Reading an antibody interface with a DinB family protein, edit by edit

The chemical problem at this site is that opposite charges and greasy side chains sit close together on a few helical turns and loops. A binder has to cover the nonpolar patches without stranding a charge or meeting it with one of the same sign. The target is a DinB family protein from Terrabacteria group bacterium ANGP1, and the binder is an antibody Fv. All structures and binding effects here come from computation, and none is an experimental measurement.

Target sequence: MGRMAQEQHWDGGRSTKGAGGRMDARTFVTYMLGVSHDRLREAVDGVSETDARRVLAGRLTPIIWQVGHLALVDGIYVRRAGGDSPVPARYAELFKQGSGGEQDYPPLPEVWNVFGTTHRALIDRAGGADYQAAVDAPSYKTVGEMLMYSSYHRGYHIGKIMTLRSLLGKAVVR

Starting Fv: VH: QVQLKQSGPGLVQPGGSLSITCTVSGFSLTKFAVHWVRQSPGKGLEWLGVIFSRGNTKYNTPFTSRLSINKDNSKSQVFFKMNSLQSNDTAIYYCARSDVDYTYDLDYWGQGTLVTVSA VL: DIQMTQSPVILSVSPGERVSFSCRASQSIIDALHWYQQRTNGSPRLLIKYTSIPESGIPSRFSGSGSGTDFTLSINSVESEDIADYYCQQGKDLPLTFGAGTKLELK

Structure prediction before any mutation:
Amino acid sequence: MGRMAQEQHWDGGRSTKGAGGRMDARTFVTYMLGVSHDRLREAVDGVSETDARRVLAGRLTPIIWQVGHLALVDGIYVRRAGGDSPVPARYAELFKQGSGGEQDYPPLPEVWNVFGTTHRALIDRAGGADYQAAVDAPSYKTVGEMLMYSSYHRGYHIGKIMTLRSLLGKAVVR
Amino acid sequence: QVQLKQSGPGLVQPGGSLSITCTVSGFSLTKFAVHWVRQSPGKGLEWLGVIFSRGNTKYNTPFTSRLSINKDNSKSQVFFKMNSLQSNDTAIYYCARSDVDYTYDLDYWGQGTLVTVSA
Amino acid sequence: DIQMTQSPVILSVSPGERVSFSCRASQSIIDALHWYQQRTNGSPRLLIKYTSIPESGIPSRFSGSGSGTDFTLSINSVESEDIADYYCQQGKDLPLTFGAGTKLELK
Repeated sequence: MGRMAQEQHWDGGRSTKGAGGRMDARTFVTYMLGVSHDRLREAVDGVSETDARRVLAGRLTPIIWQVGHLALVDGIYVRRAGGDSPVPARYAELFKQGSGGEQDYPPLPEVWNVFGTTHRALIDRAGGADYQAAVDAPSYKTVGEMLMYSSYHRGYHIGKIMTLRSLLGKAVVR
Repeated sequence: QVQLKQSGPGLVQPGGSLSITCTVSGFSLTKFAVHWVRQSPGKGLEWLGVIFSRGNTKYNTPFTSRLSINKDNSKSQVFFKMNSLQSNDTAIYYCARSDVDYTYDLDYWGQGTLVTVSA
Repeated sequence: DIQMTQSPVILSVSPGERVSFSCRASQSIIDALHWYQQRTNGSPRLLIKYTSIPESGIPSRFSGSGSGTDFTLSINSVESEDIADYYCQQGKDLPLTFGAGTKLELK
């Protein structure tokens, strides 16, 4: 397919390999973090504090928990990628897996700001981290795998937020 | 009830080895991290290392060459071993629990093990 | 490593007085500051986590405040059972580090 010759030049080599047109892992991760950030912003846009806190069907974790949980977990990704997490430690009580439900949550704009600051730190690590560094986690074994996994994790919770908005009769117009 | 119980006090000769077993109850080692902290008059409270719920460890830099932390999840036991003790390693050694991967507040502590390194 | 500095070394107060313990971190730890009480012959006991959140069972006279690098533990009306050493600890980064402690004693 588009391989045009080059230098080292026998056997599939590497003629003209290099920059230009190819998407490397850092570019892919950075792009996906940007897209998922925008999708999350759209998913939370216009959500009232009352709606953000609703526990629908008596058991569904509320929209504000989904946003805070993304901030908490992205903060873990920042640390594992060698960065400094800006997430307040109290988020571990409010937003860890298994928490949720009715709680005294911070205001949604405050939680959004923590997510935004953490997102910028994660973008910095997407550019500067050692993707081959080991990470001891069930779902990924290197920093590169973790950073790719982060977009899936965001998509999962964005999907939950969109569903909750639909149940509230406030679906996001695409 | 959450408890951490430590094996009893030790007297160690210079150059010797220290082993302490921390037996936990009321929680699973697969869901919490266990830290080791010692307390001495000269250095106060000093963090030594941690074993995380998944079994990976992190040691404070001065101790990396002589400290080993292991566990047996099925027996609810954490094993602390330190080699090459000298007189300045005389301290009370504690095991303490933290939540996994998020914060390092040490919410439950063992009773402490007094370790004396005789000159 | 993040250095934790406590002051004063000793607080001597009368029962019923308000007392404050100071803790400073060498760099920002946001809110990842924890306070411990240690009575004579006892292990450290977690009092306040994340700067201001009391553990279950901690009397309401204990409170914590601060952010970034400067933190305060307060007892608004000291009781005799509060005689102990008090330590701050940062939980932001490994290695965990503790202040040198403040001894609370009654006059």

HC and LC mark the antibody's heavy and light chains, each numbered sequentially rather than by an antibody scheme. Residues without either label belong to the target. Each round edits the baseline, meaning the best design so far, and is compared with it.

Round 1. LC Tyr50 to Glu comes together with LC Asp93 to Gly. The tyrosine, in CDR-L2, packs against Ala89, Arg90 and Glu93, while the CDR-L3 aspartate sits near the like-charged Asp84. The variant ranks far lower and is dropped. It yields no reliable pose to inspect. Trading a ring for a carboxylate beside Glu93 is a plausible cause, but the glycine could also contribute.

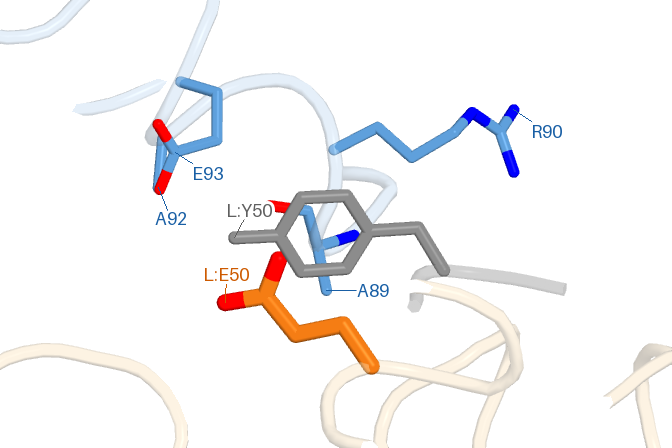
LC Tyr50 to Glu beside Ala89, Arg90, Ala92 and Glu93, with the old side chain gray, the new one orange and target residues blue. Throughout, dashed lines are the polar contacts of just the one model drawn; the text follows the consensus of the predictions, so the two can differ.

Round 2. LC Tyr50 to His, on its own, changes the ring lying against Ala89, Arg90 and Glu93. The calculation favors it, and it enters the baseline. Histidine packs on the same residues, so the contacts alone don't explain the gain. A smaller ring that can donate and accept hydrogen bonds may suit a surface carrying both charges.

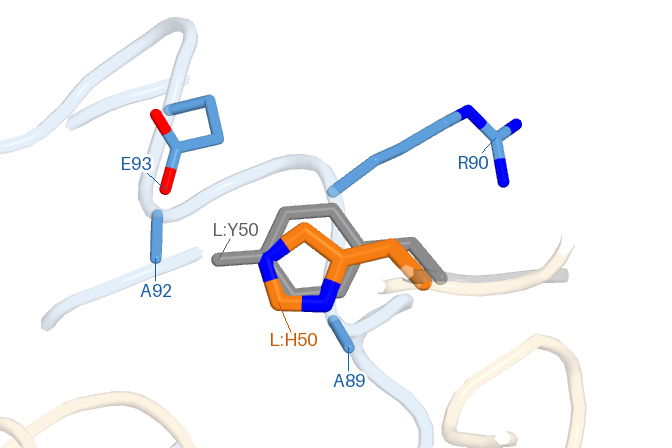
LC Tyr50 to His, with Ala89, Arg90, Ala92 and Glu93.

Round 3. LC Ser52 to Asp alters a CDR-L2 position with no steady target contact. The modelled interaction gets stronger, so the edit stays. The aspartate forms a salt bridge with Arg90, the likely source of the gain. Elsewhere, LC Asp31 gains packing on Arg90 and HC Arg54 on Pro138, although HC Asp101 loses its salt bridge to Arg80 and HC Asp99 ends up near Glu93.

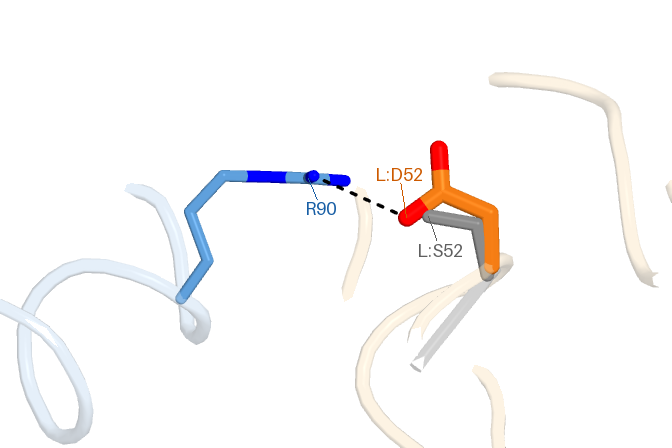
LC Ser52 to Asp, shown with Arg90.

Round 4. HC Tyr102 to Leu is paired with LC Asp31 to Trp. The CDR-H3 tyrosine packs on Leu72, Ile76 and Ala92, with a backbone hydrogen bond to Arg79. The CDR-L1 aspartate lies against Pro88, Ala89 and Arg90, hydrogen bonds to the backbone of the latter two, and forms a salt bridge with Arg90. This pair is expected to hurt badly and is discarded. The model cannot place the antibody with confidence. Both edits replace well-connected side chains, so either could be responsible.

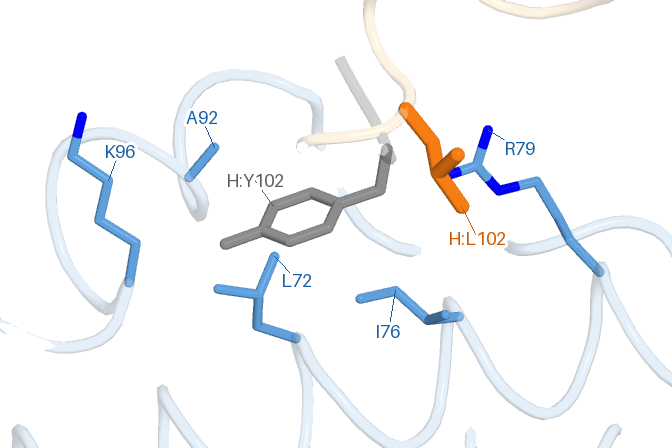
HC Tyr102 to Leu overlaid on the baseline's pose, with Leu72, Ile76, Arg79, Ala92 and Lys96.

Round 5. The edits are HC Asn56 to Leu and LC Asp93 to Asn. The first site, in CDR-H2, has no steady contact, and the second still places a negative charge near Asp84. The design ranks higher, and both edits carry forward. HC Leu56 packs on Asp136 and hydrogen bonds to it through the backbone, while HC Phe52, Ser53 and Arg54 also gain contacts there. LC Asn93 only grazes Asp84, and HC Asp99 is no longer close to Glu93. Better seating of CDR-H2 and less charge repulsion may both matter.

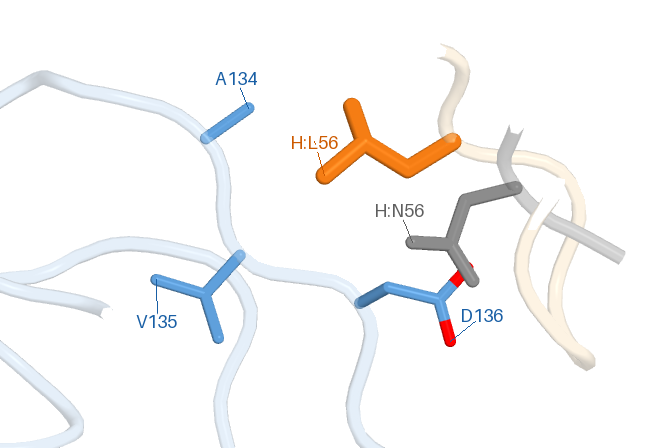
HC Asn56 to Leu alongside Ala134, Val135 and Asp136.

Round 6. HC Arg54 to Lys swaps a CDR-H2 residue that packs along Asp136, Ala137 and Pro138, bonds to Asp136 through its backbone, and sits near the like-charged Lys141. The ranking is essentially unchanged, so arginine stays. Lysine preserves the packing and the backbone bond without the close approach to Lys141. Either long, basic side chain apparently serves here.

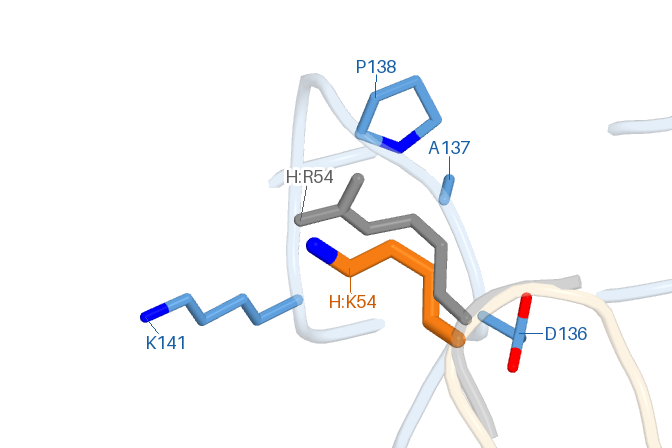
HC Arg54 to Lys, with Asp136, Ala137, Pro138 and Lys141.

Round 7. HC Leu56 to Arg accompanies LC Lys92 to Arg. The leucine packs on and backbone-bonds to Asp136. The CDR-L3 lysine forms a salt bridge with Asp84 and a hydrogen bond to the Ser85 backbone. The calculation strongly disfavors the pair, and the baseline stands. LC Arg92 keeps the Ser85 bond but loses the salt bridge. HC Arg56 keeps only packing, and HC Phe52, Ser53 and Arg54 all lose contacts with Asp136. With losses at both sites, the blame can't be divided.

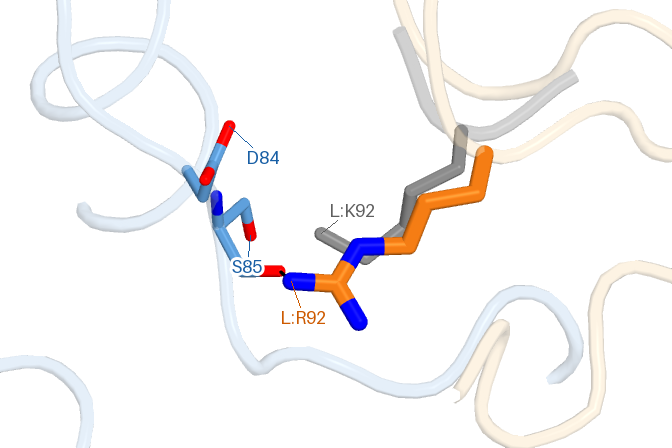
LC Lys92 to Arg next to Asp84 and Ser85.

Round 8. HC Phe52 to Trp is combined with HC Asp101 to Leu. The phenylalanine packs on Asp136. In the current baseline, the CDR-H3 aspartate again pairs with Arg80 and makes a backbone hydrogen bond to Arg79. The combination is expected to help and becomes the baseline. Tryptophan still packs on Asp136, while leucine keeps the Arg79 bond and trades the salt bridge for packing on Ile76. HC Leu56 also reaches Ala134, and HC Tyr102 bonds to the Gln97 backbone. Added nonpolar contact may outweigh the lost ion pair, though neither edit is tested alone.

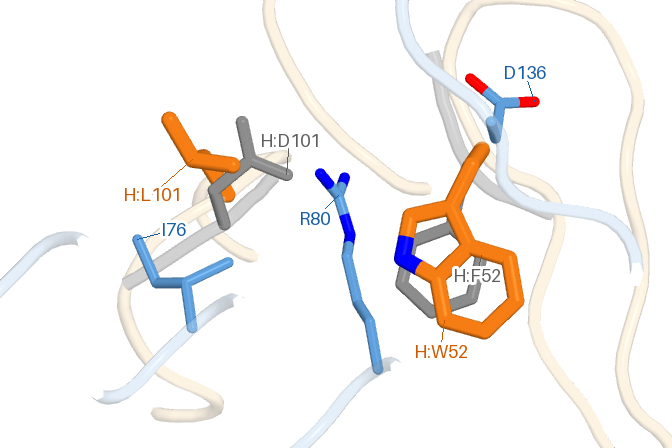
HC Asp101 to Leu and HC Phe52 to Trp, with Ile76, Arg80 and Asp136.

Round 9. HC Tyr104 to Ser goes in with LC Asp31 to Gln. The CDR-H3 tyrosine packs against Arg79, and the aspartate holds its network across Pro88, Ala89 and Arg90. The result ranks much lower and is set aside. No dependable binding geometry emerges. Losing the ring on Arg79, the charge facing Arg90, or both could explain it.

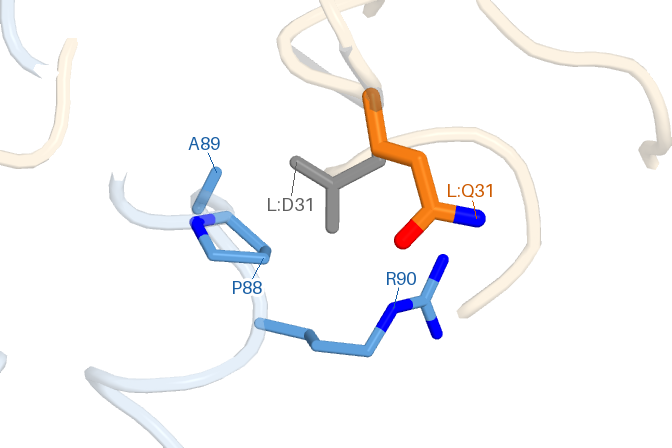
LC Asp31 to Gln overlaid on the baseline's pose, with Pro88, Ala89 and Arg90.

Round 10. LC Asn93 to Gln lengthens a side chain that only brushes Asp84. The calculation is indifferent, and asparagine is retained. Glutamine makes no lasting target contact, which suggests that this position sits at the rim and either neutral amide will do.

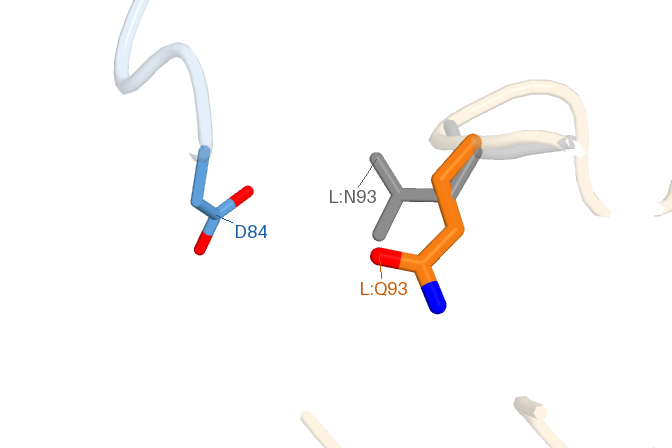
LC Asn93 to Gln, shown with Asp84.

Round 11. LC Asp31 to Gln is now made alone, replacing the residue that packs on Pro88 through Arg90, bonds to the Ala89 and Arg90 backbone, and pairs with Arg90's charge. The modelled interaction gets much weaker, and the edit is rejected. Again the pose is uncertain, so this edit alone could account for round 9. A short carboxylate can probably accept backbone hydrogen bonds and engage the arginine at once, which a longer, neutral amide cannot match.

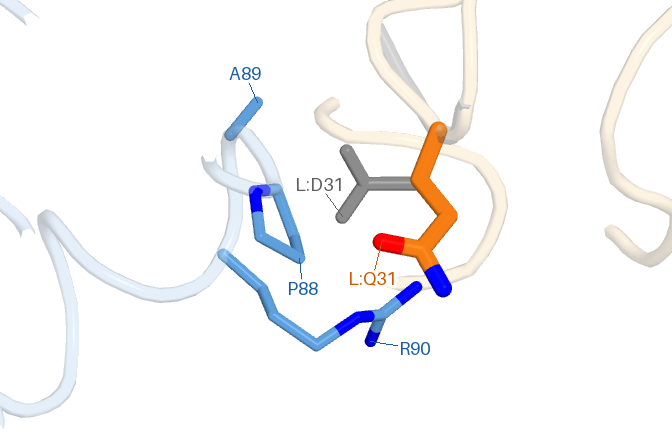
LC Asp31 to Gln as a single edit, laid onto the baseline's pose by Pro88, Ala89 and Arg90.

Round 12. HC Leu56 to Lys replaces a residue that now packs across Ala134, Val135 and Asp136 and backbone-bonds to Asp136. It ranks lower, so leucine remains. Lysine keeps the Asp136 contacts but loses Ala134 and Val135, and forms no salt bridge despite the nearby acid. The position seems to value nonpolar coverage over a complementary charge.

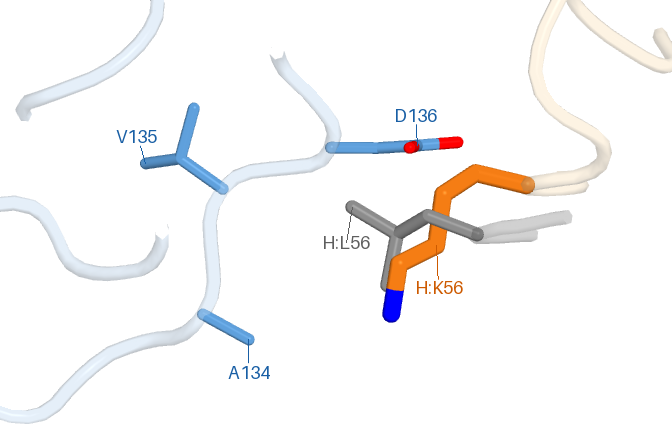
HC Leu56 to Lys, with Ala134, Val135 and Asp136.

Round 13. HC Leu56 to Glu puts the opposite charge in place of the same leucine on Ala134 through Asp136. This is heavily disfavored by the calculation and goes no further. Glutamate also holds only Asp136, and HC Trp52 and Ser53 lose their contacts with that residue. Repulsion from Asp136, on top of the lost packing, probably explains the larger drop.

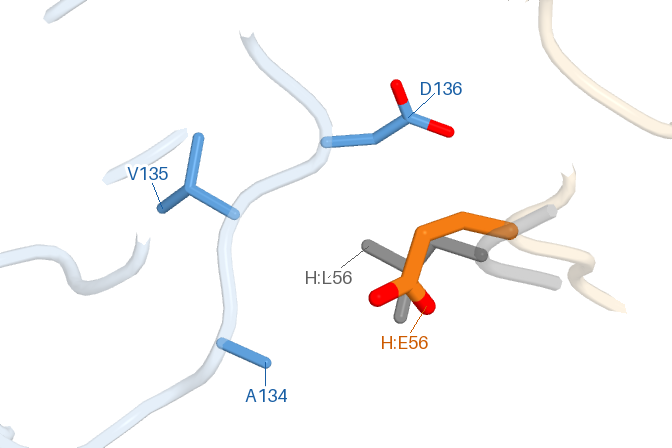
HC Leu56 to Glu, with Ala134, Val135 and Asp136.

Round 14. HC Leu56 to Met offers a flexible, uncharged replacement for the leucine covering Ala134, Val135 and Asp136. The two designs rank about level, and the baseline keeps leucine. Methionine reproduces the packing and the backbone bond, so nonpolar character and reach seem to matter more than exact shape.

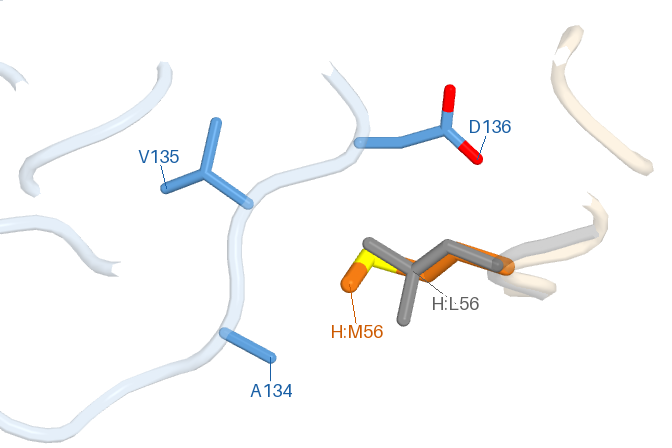
HC Leu56 to Met, with Ala134, Val135 and Asp136.

Round 15. HC Arg54 to Glu is tried with LC Asp31 to Ile. The arginine lies along Asp136 through Pro138, and the aspartate engages Pro88 through Arg90. Together they are expected to hurt severely, and neither is kept. The prediction settles on no trustworthy complex. Isoleucine cannot make the aspartate's polar bonds, which may be enough given round 11. An acid near Asp136 could add to the cost, but that isn't isolated.

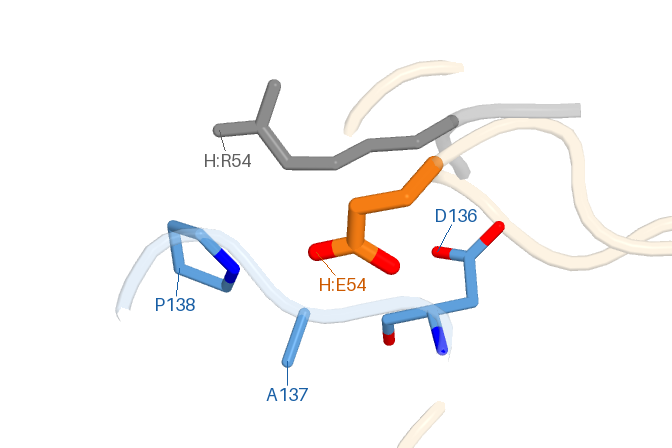
HC Arg54 to Glu overlaid on the baseline's pose, with Asp136, Ala137 and Pro138.

Round 16. HC Leu56 to Val comes with LC Ile53 to Gly. The leucine spans Ala134 through Asp136, whereas the CDR-L2 isoleucine makes only glancing contact with Arg90 and Glu93. The modelled interaction weakens, leaving the baseline in place. Valine retains only the Asp136 contacts, perhaps being too short for the rest. Glycine has no steady contact, LC His50 loses its hydrogen bonds to Arg90 and Glu93, and LC Asp31 loses packing on Arg90. A looser CDR-L2 may therefore share the blame.

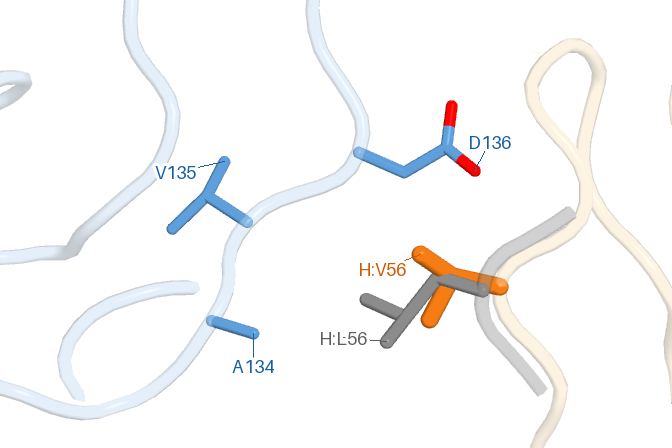
HC Leu56 to Val, with Ala134, Val135 and Asp136.

Round 17. HC Arg54 to Ser is joined by HC Thr103 to Val. The arginine covers Asp136, Ala137 and Pro138, and the CDR-H3 threonine packs on Ala89. The variant ranks far lower and is not adopted. Serine adds a hydrogen bond to Asp136 but gives up Ala137 and Pro138, while valine still packs on Ala89. Backbone bonds also disappear from HC Gly55 and Leu56 to Asp136, and from HC Leu101 to Arg79. Both loops seem less well seated, and either edit could contribute.

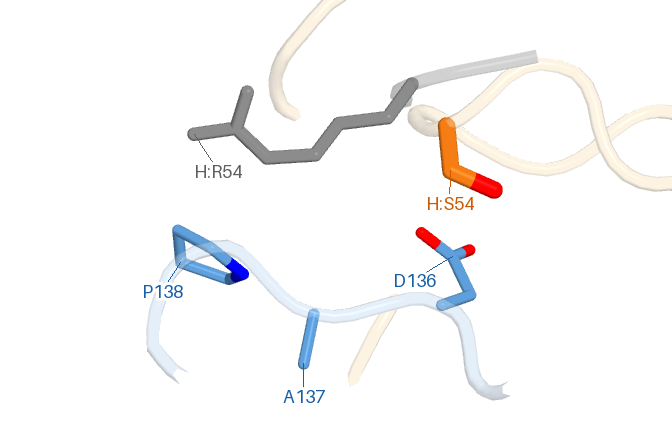
HC Arg54 to Ser, with Asp136, Ala137 and Pro138.

The best design overall is the one from round 8, which ranks far above the start and has a confidently predicted interface. It carries HC Trp52, Leu56 and Leu101, plus LC His50, Asp52 and Asn93.

Final Fv: VH: QVQLKQSGPGLVQPGGSLSITCTVSGFSLTKFAVHWVRQSPGKGLEWLGVIWSRGLTKYNTPFTSRLSINKDNSKSQVFFKMNSLQSNDTAIYYCARSDVLYTYDLDYWGQGTLVTVSA VL: DIQMTQSPVILSVSPGERVSFSCRASQSIIDALHWYQQRTNGSPRLLIKHTDIPESGIPSRFSGSGSGTDFTLSINSVESEDIADYYCQQGKNLPLTFGAGTKLELK

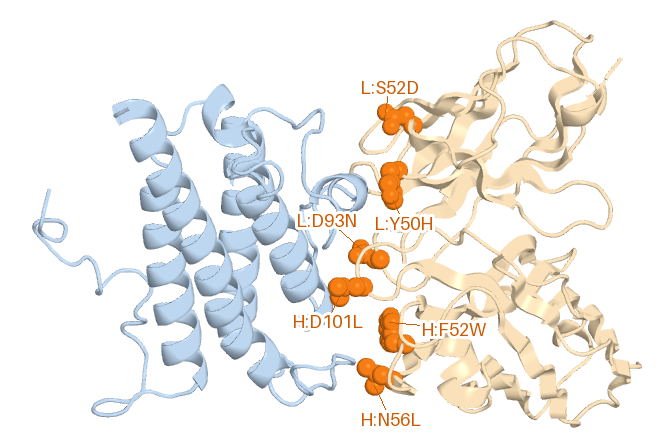
The final complex, with the target pale blue, the binder pale orange and side chains that differ from the start as orange spheres.

So what does this target want? Around Arg90, the predictions favor acids: LC Asp31, where even glutamine is very costly, and LC Asp52. They prefer histidine to tyrosine at LC 50, with LC Lys49 pairing with Glu93 nearby. By Asp84, the best model has lysine at LC 92 and a neutral amide at LC 93.

Along Ala134 through Pro138, they favor a CDR-H2 that hydrogen bonds to Asp136 and packs around it, with leucine or methionine at HC 56, arginine or lysine at HC 54, and an aromatic ring at HC 52. In CDR-H3, the favored design puts HC Leu101 and Tyr102 on the nonpolar patch around Ile76, HC Thr103 on Ala89 and HC Tyr104 on Arg79, though none of these is tested alone.

The clearest things to avoid, by these predictions, are replacing LC Asp31 and putting a charge at HC 56, especially a negative one. Shortening HC 54 or 56, or placing an acid at LC 50 or HC 54, also looks risky, but that evidence comes only from paired edits.